Client: The target is an HTH arsR-type domain-containing protein: MDASQIATLFSMLSDPTRLQVLHALLYAPTGELCVCDLAAGLGRDDTTISHQLRVLRQHKVVAMRKVGRVVYYRLVDEHIRQLLCMGQDHIQEEHVSGGTLDREVLQ

The starting binder is a nanobody, with both chains numbered sequentially: QVQLQESGGGLVQAGGSLRLSCAASGNTSSIYAMGWYRQAPGKEREFVAGILSYGFIYYADSVKGRFTISRDNAKNTVYLQMNSLKPEDTAVYYCAVLLRVTRLGGTDADYWGQGTQVTVSS

Consultant: All structures and binding outcomes here are computed predictions, not measurements.

Client: Would F56V make the binder better?

Consultant: Probably not; it looks far worse. Phe56, in the binder's CDR2 loop, rests against a hydrophobic patch of target Ala24, Leu33, Leu38, Gly41 and Leu42. Valine gives no reliable binding pose, perhaps because it is too short to cover that patch.

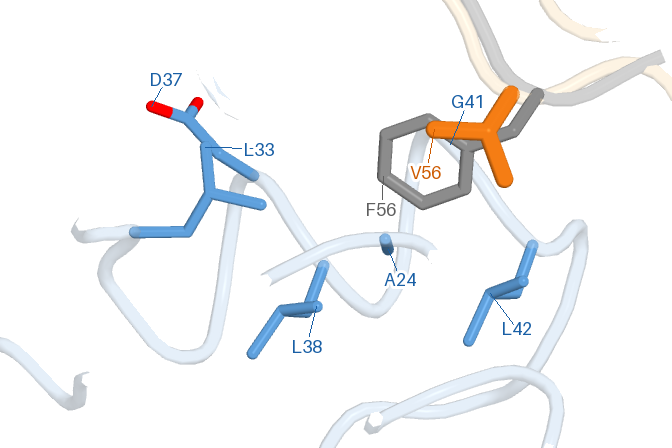
F56V beside target Leu33, Leu38 and Leu42, with the old side chain gray, the new one orange and target residues blue. In every panel, a dashed line is a polar contact in that particular model; the text goes by what most predictions agree on, which may be fewer bonds.

Client: With F56H, does the binder attach better?

Consultant: No, it is predicted to attach far less well, and its placement is uncertain. Histidine keeps a ring, but a smaller, more polar one that presumably suits the target's leucines poorly.

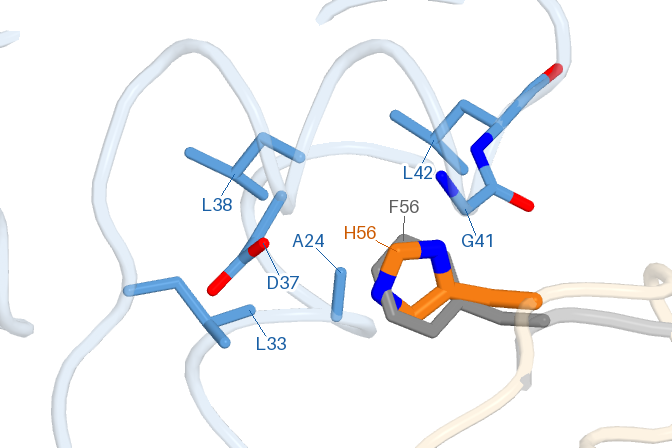
F56H beside target Ala24, Leu33 and Leu38.

Client: True or false: L52M would cost some binding.

Consultant: True, a large loss is predicted. Binder Leu52 leans on target Tyr27, whereas methionine yields no trustworthy complex. A flexible, unbranched chain may support that ring less well.

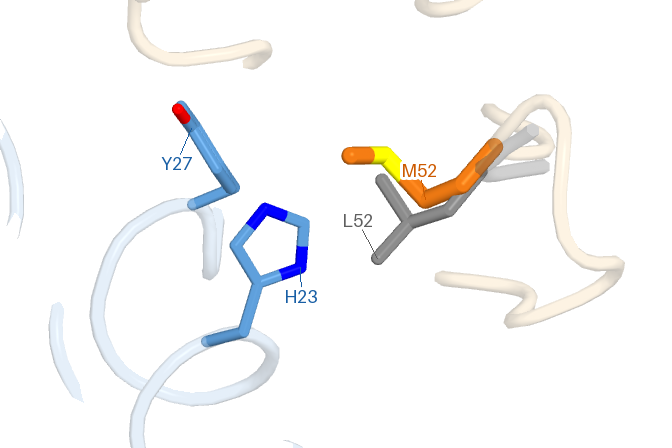
L52M near target His23 and Tyr27.

Client: Is F56P predicted to improve on the working design?

Consultant: No, it is a big step backward, with no dependable pose. Proline removes the aromatic ring from the hydrophobic patch and may also distort the binder's backbone. The starting sequence remains the working design.

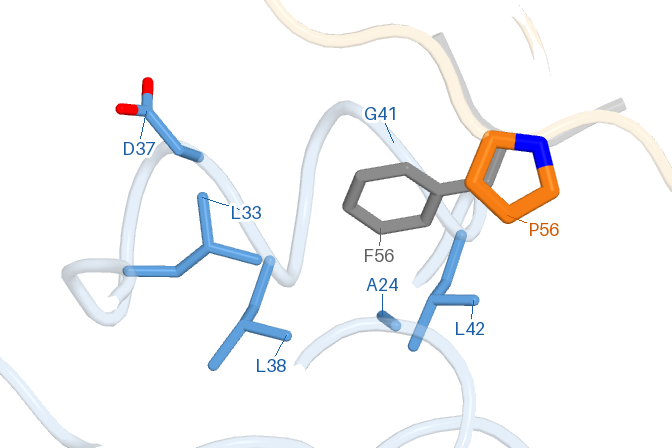
F56P beside target Leu38, Gly41 and Leu42.

Client: What's the predicted effect of Y32N on binding?

Consultant: Positive, strongly so. In CDR1, binder Tyr32 lies against target Tyr27, Gln88 and Gln92. Asparagine keeps the first two contacts and hydrogen-bonds to Gln92, so a compact amide may suit this polar spot. Elsewhere, binder Tyr54 gains a hydrogen bond to the backbone of target Ala24, and binder Thr102 takes over from its neighbor Val101 against target Leu26 and Tyr27. This candidate becomes the working design.

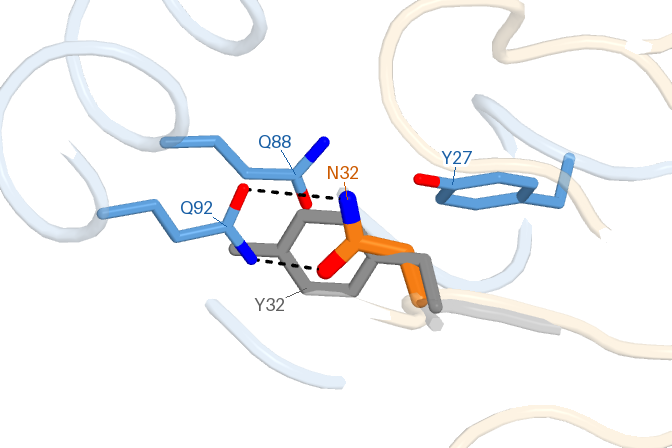
Y32N among target Tyr27, Gln88 and Gln92.

Client: After V101L, how well does it bind?

Consultant: Probably about as well as before. Binder Val101, in CDR3, only grazes target Tyr27. Leucine reaches target Leu26, Tyr27, Cys85 and Gln88, with a backbone hydrogen bond to Arg81. However, binder Asn32 loses its packing against target Tyr27 and Gln88, possibly offsetting the gain. The change is not kept.

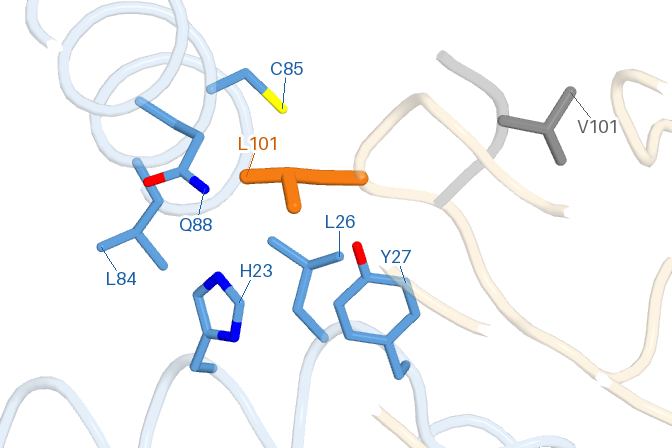
V101L near target Leu26, Tyr27 and Cys85, with the old binder laid onto the new pose.

Client: Would F56L with Y58R make the binder better?

Consultant: Probably not; it looks far worse, with no credible pose. Binder Tyr58 normally touches target Ala24, Tyr27, Ala28, Pro29 and Leu33, and hydrogen-bonds to the Ala24 backbone. This candidate strips two aromatic rings from a largely nonpolar surface and adds a charge, though neither change can be blamed alone.

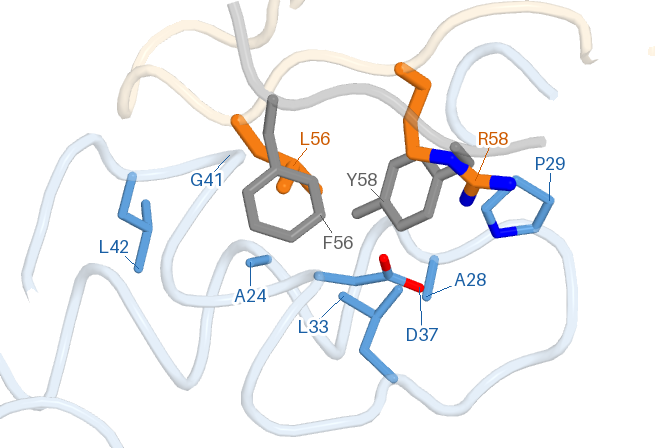
F56L and Y58R near target Ala24, Pro29 and Leu33.

Client: Does it attach better after T102I?

Consultant: No, it is expected to attach less well. Binder Thr102 sits against target Leu26, Tyr27 and Cys85 and hydrogen-bonds to Arg81. Isoleucine, bulkier and without a hydroxyl, merely brushes Leu26 and Tyr27. Binder Tyr54 also loses hydrogen bonds to the target backbone, so the cost may be spread out. Threonine stays.

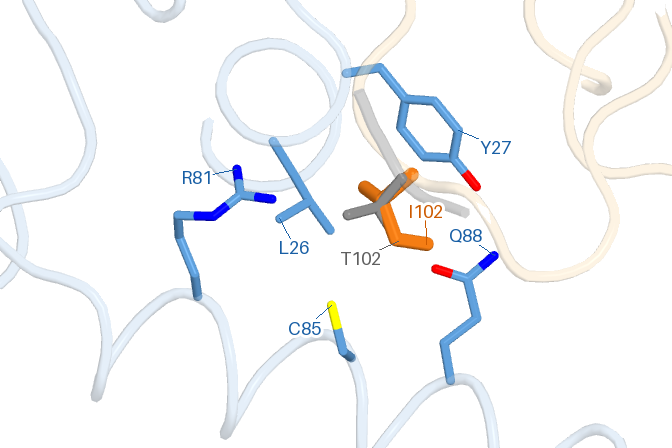
T102I near target Leu26, Arg81 and Cys85.

Client: True or false: V101M with T102V would cost some binding.

Consultant: False; predicted binding improves. Binder Met101 extends among target His23, Leu26, Tyr27, Leu84, Cys85 and Gln88, where valine hardly reached Tyr27. Binder Val102 gives up threonine's close packing and its hydrogen bond to target Arg81. Methionine's long nonpolar chain may outweigh that loss, but the changes are not tested separately. Both enter the working design.

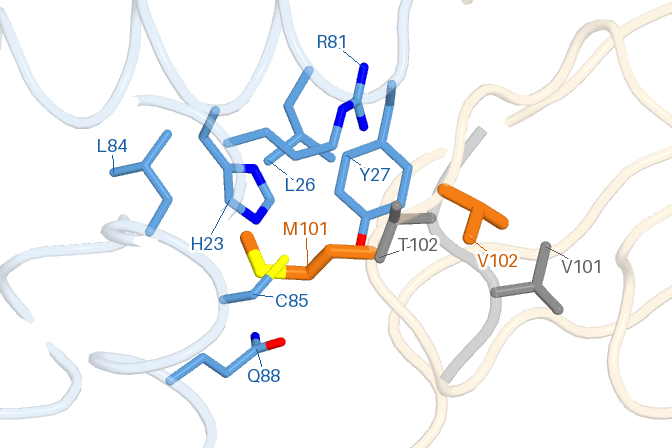
V101M and T102V near target Leu26, Arg81 and Leu84, with the old binder laid onto the new pose.

Client: Is V102I predicted to be an improvement?

Consultant: No, roughly equal. Either side chain only skims target Leu26, Tyr27 and Arg81, so the extra carbon seems to add nothing. The binder keeps Val102.

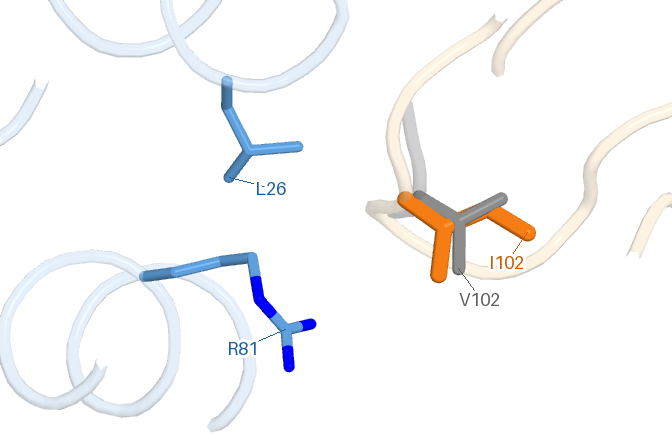
V102I beside target Leu26 and Arg81.

Client: What's the expected effect of F56D with G105R?

Consultant: Negative, severely, and the complex cannot be placed reliably. Binder Gly105 has only a glancing contact with target Pro29, and arginine adds bulk there. Aspartate puts a charge where binder Phe56 meets the target's leucines, which is probably costly, although either change could contribute.

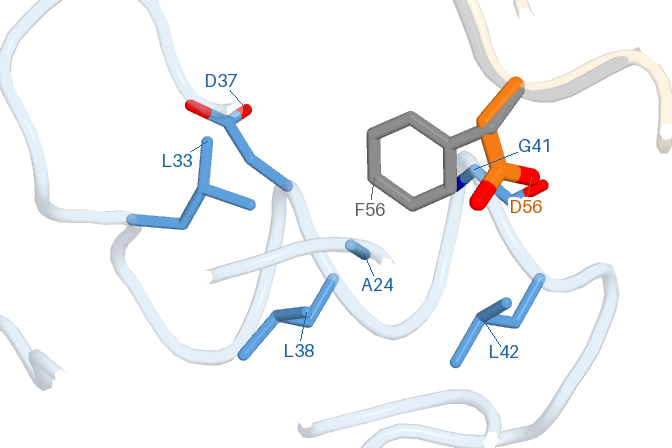
F56D near target Leu33, Asp37 and Leu38, with the variant laid onto the earlier design's pose.

Client: After Y54R and F56Y, how well does it bind?

Consultant: Probably far less well. Binder Tyr54 contacts and hydrogen-bonds to target His23, while arginine scarcely reaches His23 or Gln20. Binder Tyr56 gains a hydrogen bond to the backbone of target Asp37 but loses phenylalanine's contacts with Leu33 and Leu38. The new bond apparently cannot repay the combined losses.

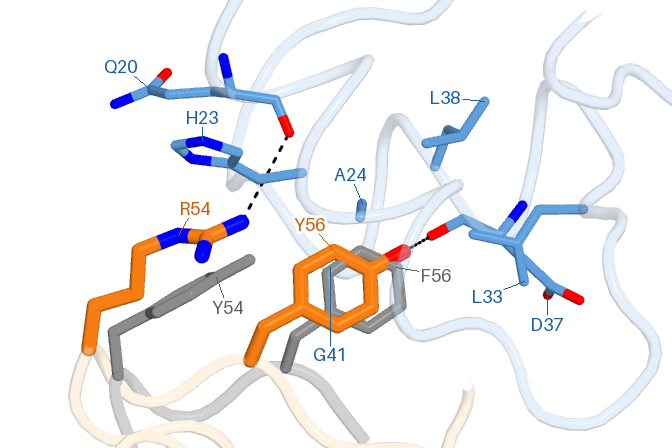
Y54R and F56Y near target His23, Asp37 and Leu38.

Client: Would F56H make the current working design better?

Consultant: Probably not; again it looks far worse. This time there is a pose to read: histidine still meets target Ala24, Gly41 and Leu42, but misses Leu33 and Leu38. Tyrosine loses the same leucines, suggesting that reaching them is much of phenylalanine's value.

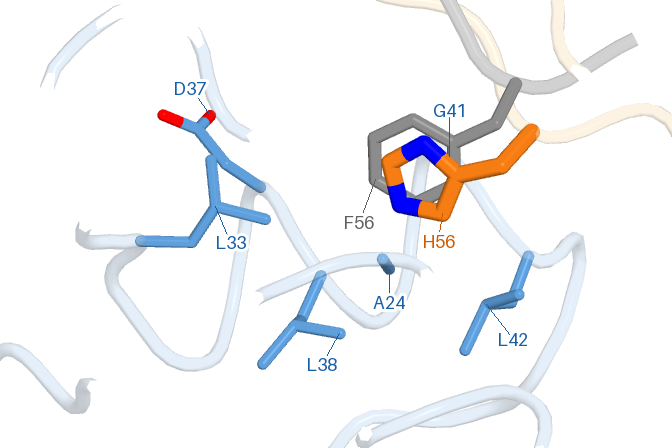
F56H beside target Leu33, Leu38 and Leu42.

Client: Does the binder attach better with Y54F?

Consultant: Yes, it is predicted to. Removing the hydroxyl sacrifices the hydrogen bond to target His23, but the ring now lies against Gln20 and Leu42 as well as His23. Binder Tyr58 also gains contact with target Ala24. Broader packing seems worth more than that bond, and the working design takes Phe54.

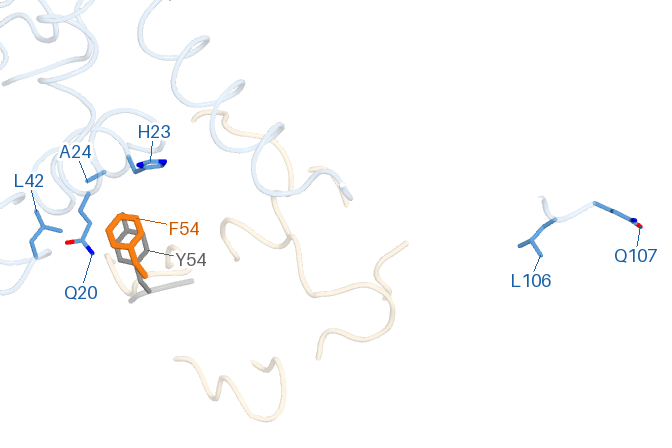
Y54F among target Gln20, His23 and Leu42.

Client: True or false: L52T with R103D would cost some binding.

Consultant: True, the predicted loss is large. Binder Arg103 touches target Gly31 and sits near the like charge of Arg74. Aspartate might seem a better partner, yet it makes no stable target contact. Binder Thr52 still meets target Tyr27, with a smaller, more polar side chain. The pose shifts, separating binder Leu98 from target Tyr27 and binder Phe54 from target Gln20. Either change could be responsible.

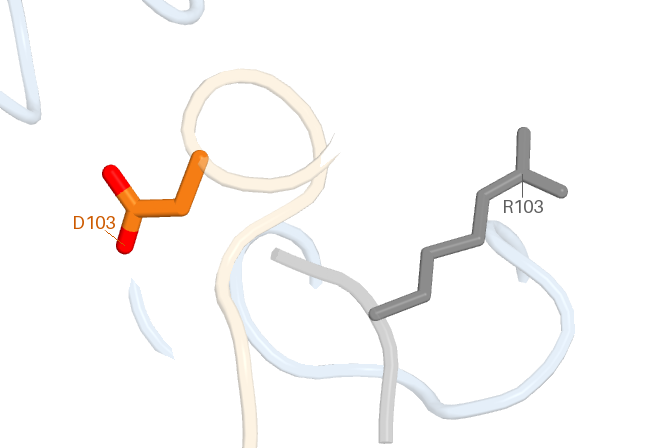
R103D with the old binder laid onto the new pose and no target residue close enough to draw.

Client: Is N32Y with M101V predicted to improve on the working design?

Consultant: No, restoring these starting residues is a major step backward. Binder Tyr32 touches target Tyr27 and Gln88 without asparagine's hydrogen bonds to them. Binder Val101 loses methionine's contact with target Leu84 and the backbone hydrogen bond to Arg81. Both losses plausibly matter.

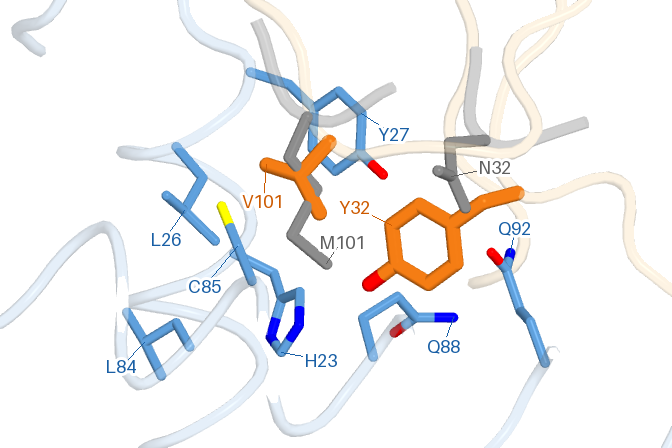
N32Y and M101V near target Tyr27, Leu84 and Gln88.

Client: What's the predicted effect of L52I?

Consultant: Neutral. Isoleucine, also branched and hydrophobic, keeps leucine's contact with target Tyr27. That tyrosine loses a hydrogen bond from binder Asn32 and contact with binder Leu98, and the contacts don't explain why this costs so little. Leucine stays.

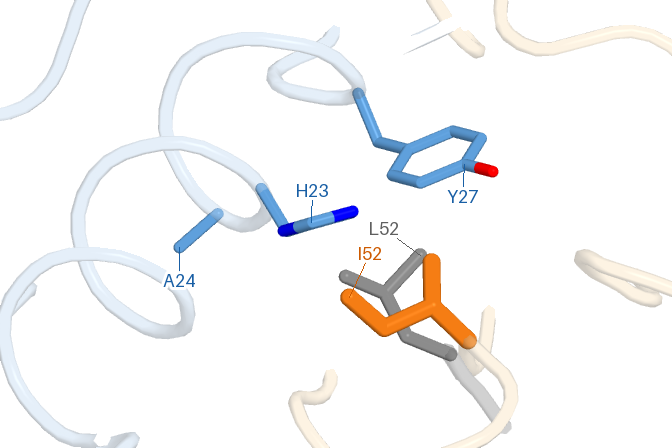
L52I beside target His23, Ala24 and Tyr27.

Client: Which design comes out best overall?

Consultant: The one carrying Y32N, Y54F, V101M and T102V, with a confidently modelled interface and far better predicted binding than the start: QVQLQESGGGLVQAGGSLRLSCAASGNTSSINAMGWYRQAPGKEREFVAGILSFGFIYYADSVKGRFTISRDNAKNTVYLQMNSLKPEDTAVYYCAVLLRMVRLGGTDADYWGQGTQVTVSS

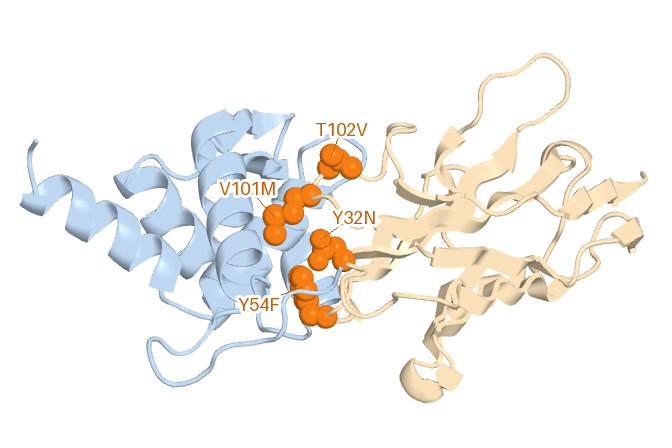
The final complex, with the target pale blue, the binder pale orange and side chains that differ from the start as orange spheres.

Client: So what does this target want from a binder?

Consultant: The predictions favor nonpolar coverage of two areas. Around target Leu33, Leu38 and Leu42, they favor binder Phe56, flanked by the rings of Phe54 and Tyr58. Around target Tyr27, they favor leucine or isoleucine at binder position 52, a small hydrogen-bonding Asn32, and a long Met101, paired with Val102, reaching target Leu84. Binder Leu98 and Leu104 also rest against that tyrosine, though neither is varied.

They argue against replacing binder Phe56, since every candidate that does so fares far worse, and against methionine at 52 or L52T combined with R103D. An added hydrogen bond or contact is no assurance of better predicted binding when existing packing is lost.